# Substitutions in a nanobody designed against a DUF6950 family protein

An arginine on a helix of the target, a DUF6950 family protein from Alphaproteobacteria, offered a binder both a charged side chain and backbone hydrogen bonds, beside a largely nonpolar surface. A 118-residue nanobody directed at this site was varied, and each variant was compared with the best design so far, termed the reference. All structures and binding effects described here were predicted by computation, not measured.

Target sequence: MHLDDYLDAASRRPWIYGGGHDGWQGHDCTLFLANWAHSFGRGDPGVYRGSYATKEEAVAIIERARGLVPLIMTALVNVGWRGRDGDPQDGDIGVVVCDGIDVGAIRRGRRWIIADEHQLAHLPGNLFIRTVWHP

Starting nanobody: QVQLQESGGGLVQPGGSLRLSCAASGSLDDIFAVGWYRQVPGKERELVATIIGGDLALFADSARGRFTISRGNAKNTVYLQMNNLKPEDTAVYYCWSILPDRKGNPTWGQGTQVTVSS

This is the structural model for those sequences.
Amino acid sequence: MHLDDYLDAASRRPWIYGGGHDGWQGHDCTLFLANWAHSFGRGDPGVYRGSYATKEEAVAIIERARGLVPLIMTALVNVGWRGRDGDPQDGDIGVVVCDGIDVGAIRRGRRWIIADEHQLAHLPGNLFIRTVWHP
Amino acid sequence: QVQLQESGGGLVQPGGSLRLSCAASGSLDDIFAVGWYRQVPGKERELVATIIGGDLALFADSARGRFTISRGNAKNTVYLQMNNLKPEDTAVYYCWSILPDRKGNPTWGQGTQVTVSS
């Protein structure tokens, strides 16, 4: 799937922590990333898809993983993604720092795209990067 | 660098149990992930179970409900308890880890054979 087609479809996806009953009825901030990676046909990195339903449960998963980087990295490595040594490129997934908070995002042009409760938000591309993965 | 060594594989009848051990040459307290993959000859390796960060456990569908993963009392050991084993669980089982300073490059053990046959 082309990145722009994915982002267009994702902009219309309902916000549902854990993705709903079957995990595919909506998305949240991490399932937005997992759905993109899943579109590459190497398996679903959304390994907790459908297993939680609230913000508090989602936060607890991240805390048990000791952060977004261990969680996202492990999920992506399991579906064949690898760390990138160079500058981010379109379609890369990264963890970046926005206002002191780690956020998972997809690279598009000179922006980082995140899903929040209301929309896809566009963050500056020059944020501090903790790590970046490519397919 | 941390080295991983598996043990506990072997031959077992269907319905039986095995406990695999993974010993690391250093502490696993500060890992990003540690766990188990398996590979059937001629197929790609597949995830079985992983601990992510502190204690977040992840299981493949084929393992859920039959297998458990745990840290040992020593800080350098991880166990895979496999119950109700089936012939399709026959594979080489690899211990696997991601450390913070490896940029997502995993470390693999040498593998231990598990054979489930009557």
């Amino acid at each position: 799937m082309h990145l722009d087609d994915y982002l267009d479809a994702a902009s219309r996806r309902p916000w549902i922590y854990g993705g709903g009953h079957d995990g595919w009825q909506g998305h949240d901030c991490t399932l937005f990333l997992a759905n993109w990676a899943h579109s590459f046909g190497r398996g679903d990195p959304g390994v907790y898809r459908g297993s939680y339903a609230t913000k508090e449960e989602a936060v607890a998963i991240i805390e048990r993983a000791r952060g977004l980087v261990p969680l996202i990295m492990t999920a992506l490595v399991n579906v064949g993604w690898r760390g990138r040594d160079g500058d981010p490129q379109d379609g890369d997934i990264g963890v970046v720092v926005c206002d002191g908070i780690d956020v998972g995002a997809i690279r598009r042009g000179r922006r980082w795209i995140i899903a929040d409760e209301h929309q896809l938000a566009h963050l500056p591309g020059n944020l501090f990067i903790r790590t970046v993965w490519h397919p | 660098q941390v080295q991983l060594q598996e043990s506990g594989g072997g031959l077992v009848q269907p319905g039986g149990s095995l406990r695999l051990s993974c010993a690391a040459s250093g502490s696993l307290d500060d890992i990003f992930a540690v766990g188990w993959y398996r590979q059937v000859p001629g197929k790609e390796r597949e995830l079985v179970a992983t601990i992510i960060g502190g204690d977040l456990a992840l299981f493949a569908d084929s393992a859920r409900g039959r297998f458990t993963i745990s840290r040992g009392n020593a800080k350098n050991t991880v166990y895979l308890q496999m119950n109700n084993l089936k012939p399709e669980d026959t594979a080489v089982y690899y211990c696997w880890s991601i450390l913070p300073d490896r940029k997502g490059n995993p470390t693999w053990g040498q593998g231990t054979q598990v054979t489930v046959s009557s």

Initially, binder D55 in CDR2 formed a salt bridge with that arginine, target R64, while binder I52 and L56 lay against nearby helical residues. In CDR1, F32 covered target V69, P70 and M73, and A33 met target T74. CDR3 residue I98 rested on target M73 and V77, and framework residue Y37 hydrogen-bonded to target N78.

(1) Modeling suggested that, upon G54D in CDR2, the binder retained about the same affinity. The aspartate added packing and a salt bridge with target R66, but binder D55 lost its backbone-to-backbone hydrogen bond with target R64. These changes may have offset each other, and the starting design remained the reference.

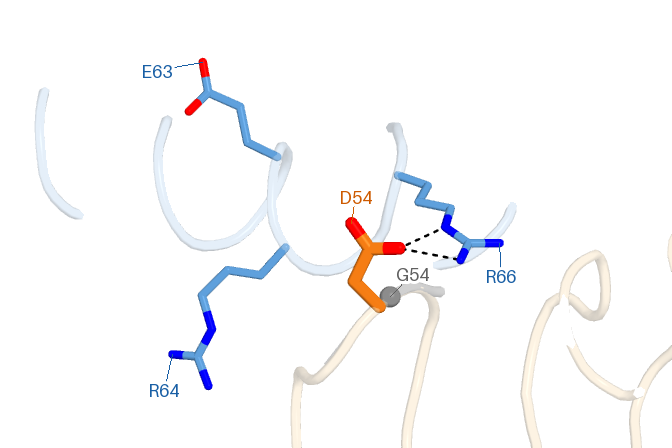
G54D near target E63, R64 and R66, with the old side chain in gray, the new one in orange and target residues in blue. These views use one predicted model apiece and draw its polar contacts as dashes; some don't hold up in repeat predictions, and the text doesn't count them.

(2) The L58S mutant was expected to bind more avidly than the reference. Leucine at this CDR2 position had contacted only target V47, whereas serine touched both V47 and Y48, perhaps because a smaller residue let that target loop sit closer. In CDR3, W96 gained contact with target N78 and K103 a backbone hydrogen bond with target G83, although binder D55 lost its backbone-to-backbone bond with target R64. L58S was carried forward.

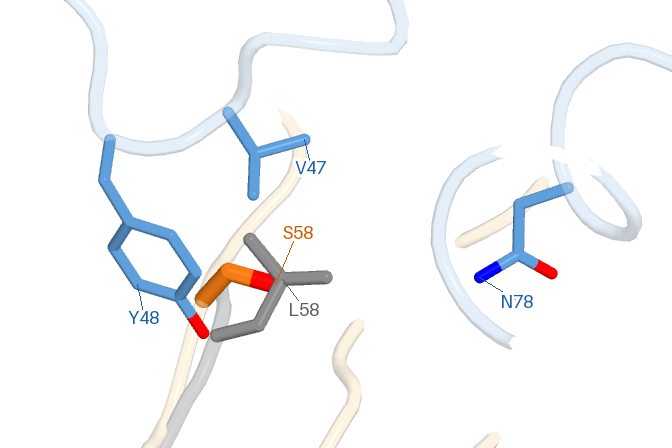
L58S with target V47, Y48 and N78.

(3) For binding to the target, D55G was predicted to be harmful. Glycine preserved a hydrogen bond from the CDR2 backbone to target R64 but had no carboxylate for the salt bridge, which probably explained the decline. D55 was kept.

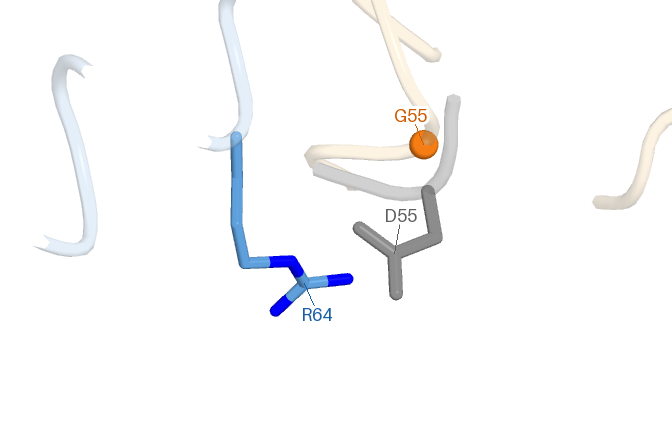
D55G beside target R64.

(4) Computed affinity following F32I, G53W and G54Y turned out lower. In CDR1, isoleucine kept target P70 but lost V69 and M73. In CDR2, tryptophan lay against target A65 and R66 and hydrogen-bonded to the A65 backbone, while tyrosine only grazed R66. Despite new hydrogen bonds to target N78, binder D55 lost its salt bridge, and binder I52 and L56 lost some packing. Two aromatics replacing glycines may have displaced CDR2, but no substitution was isolated and none was kept.

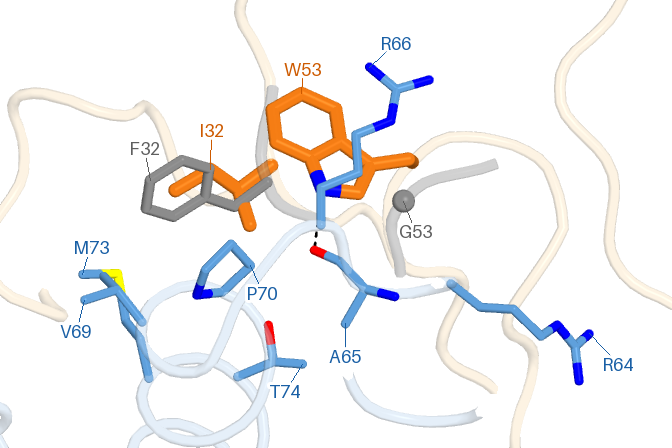
F32I and G53W with target R64, A65, R66, V69, P70 and M73.

(5) For the variant combining F32Y, S58T and R102Y, predicted affinity fell. Binder Y32 and T58 touched the same target residues as their predecessors, and position 102 in CDR3 exchanged a marginal contact with target M73 for a backbone hydrogen bond to target T131. The contacts did not explain the decline, and the reference stood.

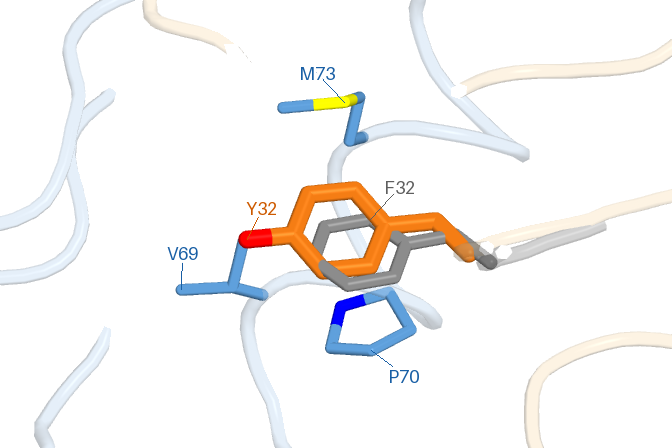
F32Y with target V69, P70 and M73.

(6) K103P was evaluated and, as modeled, bound more weakly than the reference. The CDR3 lysine had engaged a target loop through hydrogen bonds to the backbone of G83 and R84 and a salt bridge with D85. Proline, lacking both a charge and a backbone NH, touched target M73 instead. Loss of the polar attachment was the likely cause, and K103 was retained.

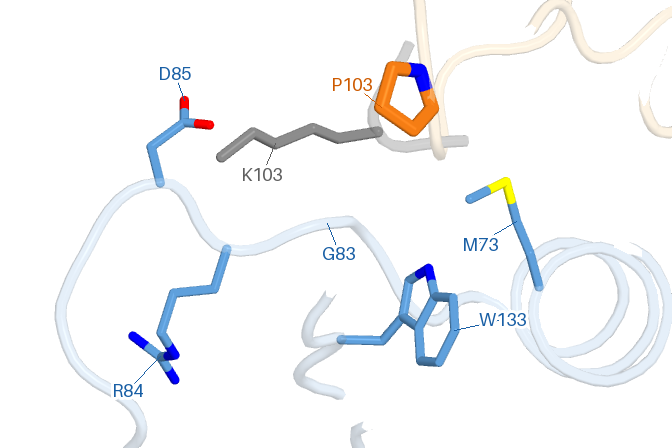
K103P with target M73, G83, R84, D85 and W133.

(7) With D29E in CDR1 and G54N in CDR2, modeling indicated little change in affinity. Both positions had made only glancing contacts in the reference. Now both hydrogen-bonded to target R66, and the asparagine also lay against it and formed a backbone bond with target R64. Such polar contacts may have done little more than replace bonds to water. Neither substitution was adopted.

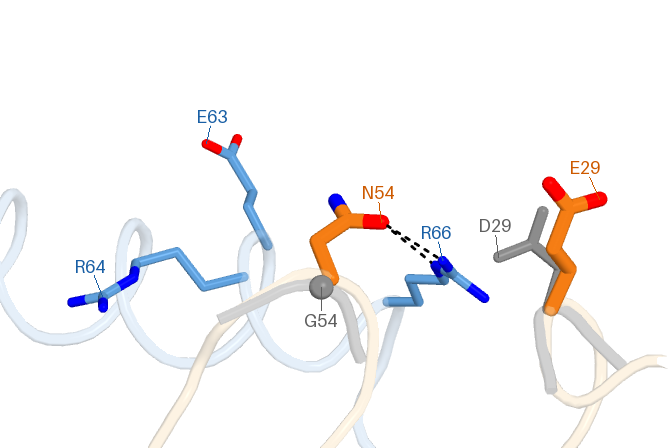
G54N and D29E with target E63, R64 and R66.

(8) The G54D mutant, now in the L58S background, was expected to bind much as the reference did. Aspartate again paired with target R66, while binder A57 lost its backbone hydrogen bond to target Y48. As in variant 1, a gain apparently balanced a loss, and the reference was unchanged.

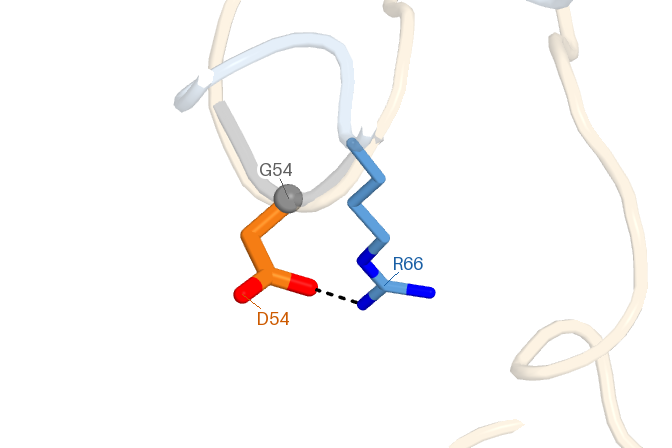
G54D beside target R66.

(9) Together, G54S, S58L and R102S were predicted to harm binding. Binder S54 gained a backbone bond with target R64 and contact with R66, whereas binder S102 made no persistent contact. With leucine restored at 58, its contact with target Y48 disappeared, as did that between binder W96 and target N78. This partial reversal of variant 2 was consistent with a preference for serine, though the substitutions were not separated. None was kept.

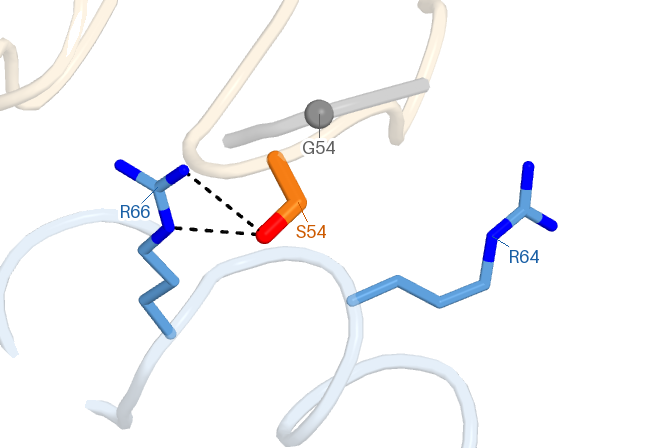
G54S with target R64 and R66.

(10) Predicted affinity following A33Q was far lower. The CDR1 alanine had sat directly against target T74, and with glutamine no reliable bound arrangement emerged. The space against this helix was probably too tight for the longer, polar side chain. A33 was retained.

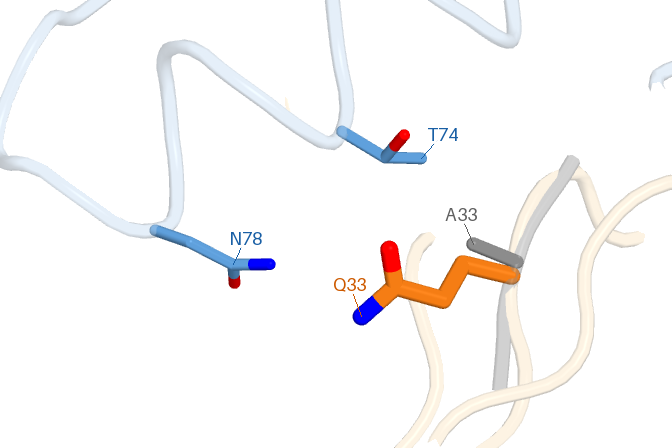
A33Q with target T74 and N78.

(11) For the variant carrying F32I, G54D and N105E, computed affinity rose. Isoleucine kept target P70 and M73 but gave up V69. Aspartate again bridged to target R66 as binder A57 lost its bond to target Y48, and position 105 in CDR3 had no stable contact before or after. G54D alone had been neutral, so the gain presumably involved the other substitutions or the combination, but the contacts did not reveal how. All three entered the reference.

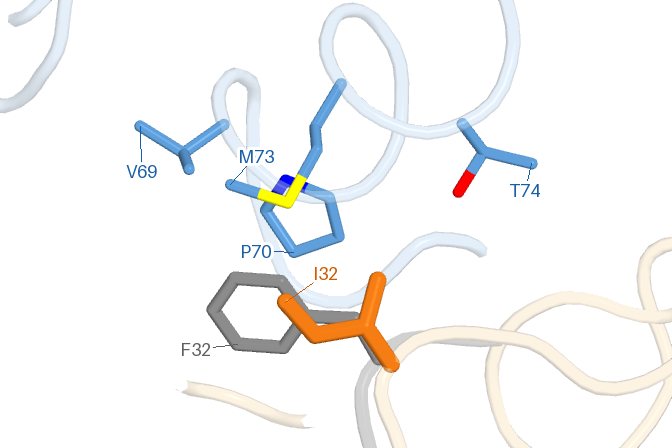
F32I with target V69, P70, M73 and T74.

(12) The G53H and D55L double mutant was expected to bind far less avidly. Both new CDR2 side chains leaned on target R66, and leucine also on R64, but the salt bridge to R64 was gone. Binder K103 also lost its backbone bond with target G83. The result echoed the charge removal in variant 3 and the enlargement of position 53 in variant 4, and either could have contributed. The pair was discarded.

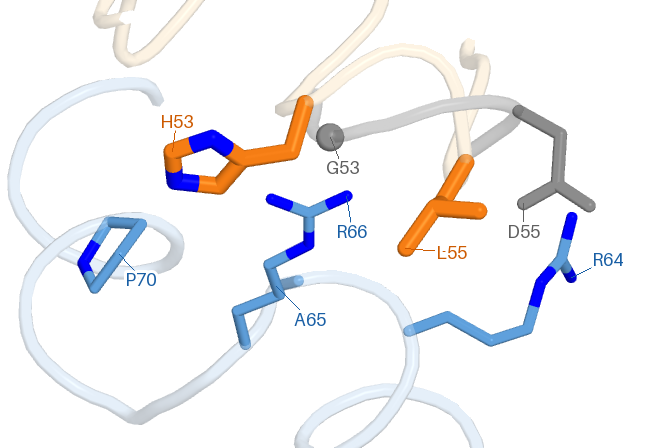
D55L and G53H with target R64, A65, R66 and P70.

(13) I52T was predicted to be severely harmful to binding. This CDR2 isoleucine had nestled among target A65, L71 and T74, and the threonine variant could not be placed on the target with confidence. A shorter, more polar side chain probably filled that nonpolar space poorly. I52 stayed.

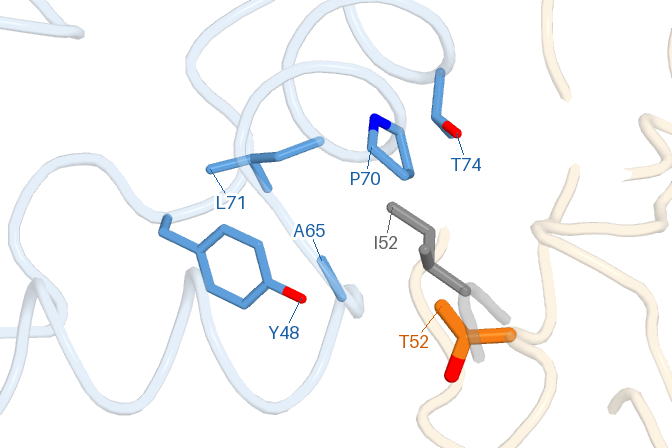
I52T with target Y48, A65, P70, L71 and T74.

(14) Modeled affinity following W96I and P100L, both in CDR3, turned out higher. Isoleucine kept little of the tryptophan's contact with target N78, and leucine only brushed target V69 and M73, where proline had made no lasting contact. Binder K103 gained a hydrogen bond to the backbone of target R84 and lost that with G83, while binder R102 lost one to target T131. CDR3 may have settled more favorably, but the contacts gave no clear explanation and singled out neither substitution. Both were carried forward.

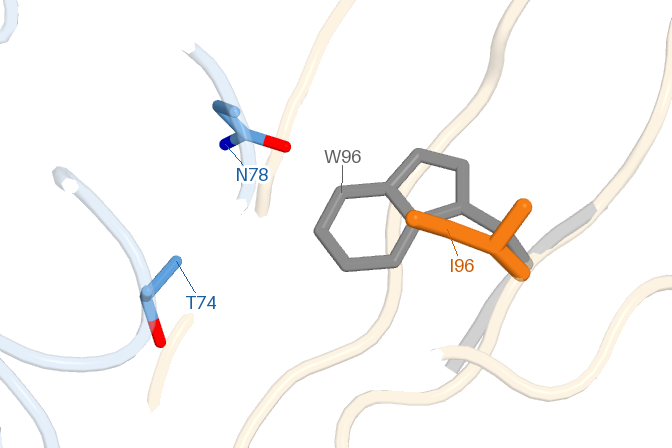
W96I with target T74 and N78.

(15) For the A33L and D55E variant, predicted affinity fell sharply. No dependable complex was obtained, so the fate of the packing against target T74 and the salt bridge with target R64 was unclear. Crowding at binder position 33 would agree with variant 10, although the longer acid at 55 could also have mattered. Neither was kept.

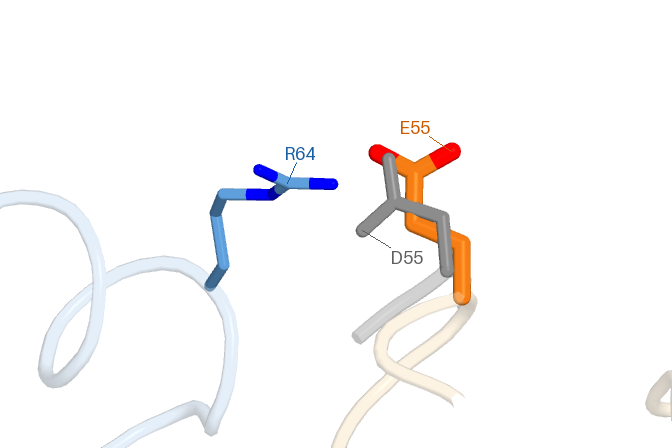
D55E beside target R64.

The best design overall was variant 14, which carried F32I, G54D, L58S, W96I, P100L and N105E. It was predicted to bind far better than the starting nanobody, and its interface was modeled with confidence.

Final nanobody: QVQLQESGGGLVQPGGSLRLSCAASGSLDDIIAVGWYRQVPGKERELVATIIGDDLASFADSARGRFTISRGNAKNTVYLQMNNLKPEDTAVYYCISILLDRKGEPTWGQGTQVTVSS

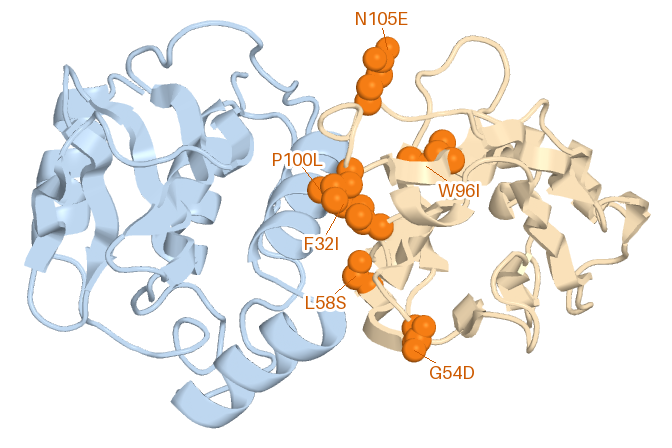
The final complex, with the target in pale blue, the binder in pale orange and side chains that differ from the start as orange spheres.

The predictions favored a closely fitted nonpolar center on the target helices, with a small alanine at binder position 33 and a hydrophobic isoleucine at 52, accompanied by I32 and the unvaried L56 and I98. Around it, they favored aspartate at 55 for target R64, lysine at 103 for the target G83 to D85 loop, and a small serine at 58 against target V47 and Y48. Binder Y37 and T50, also unvaried, supplied hydrogen bonds to target N78. Position 54 tolerated aspartate or asparagine without evident benefit, while I32, E105, I96 and L100 were favored only within combinations. The changes to avoid, by these predictions, were enlarging residue 33, making 52 smaller and polar, removing the charge at 55 or 103 and, less certainly, placing a bulky side chain at 53.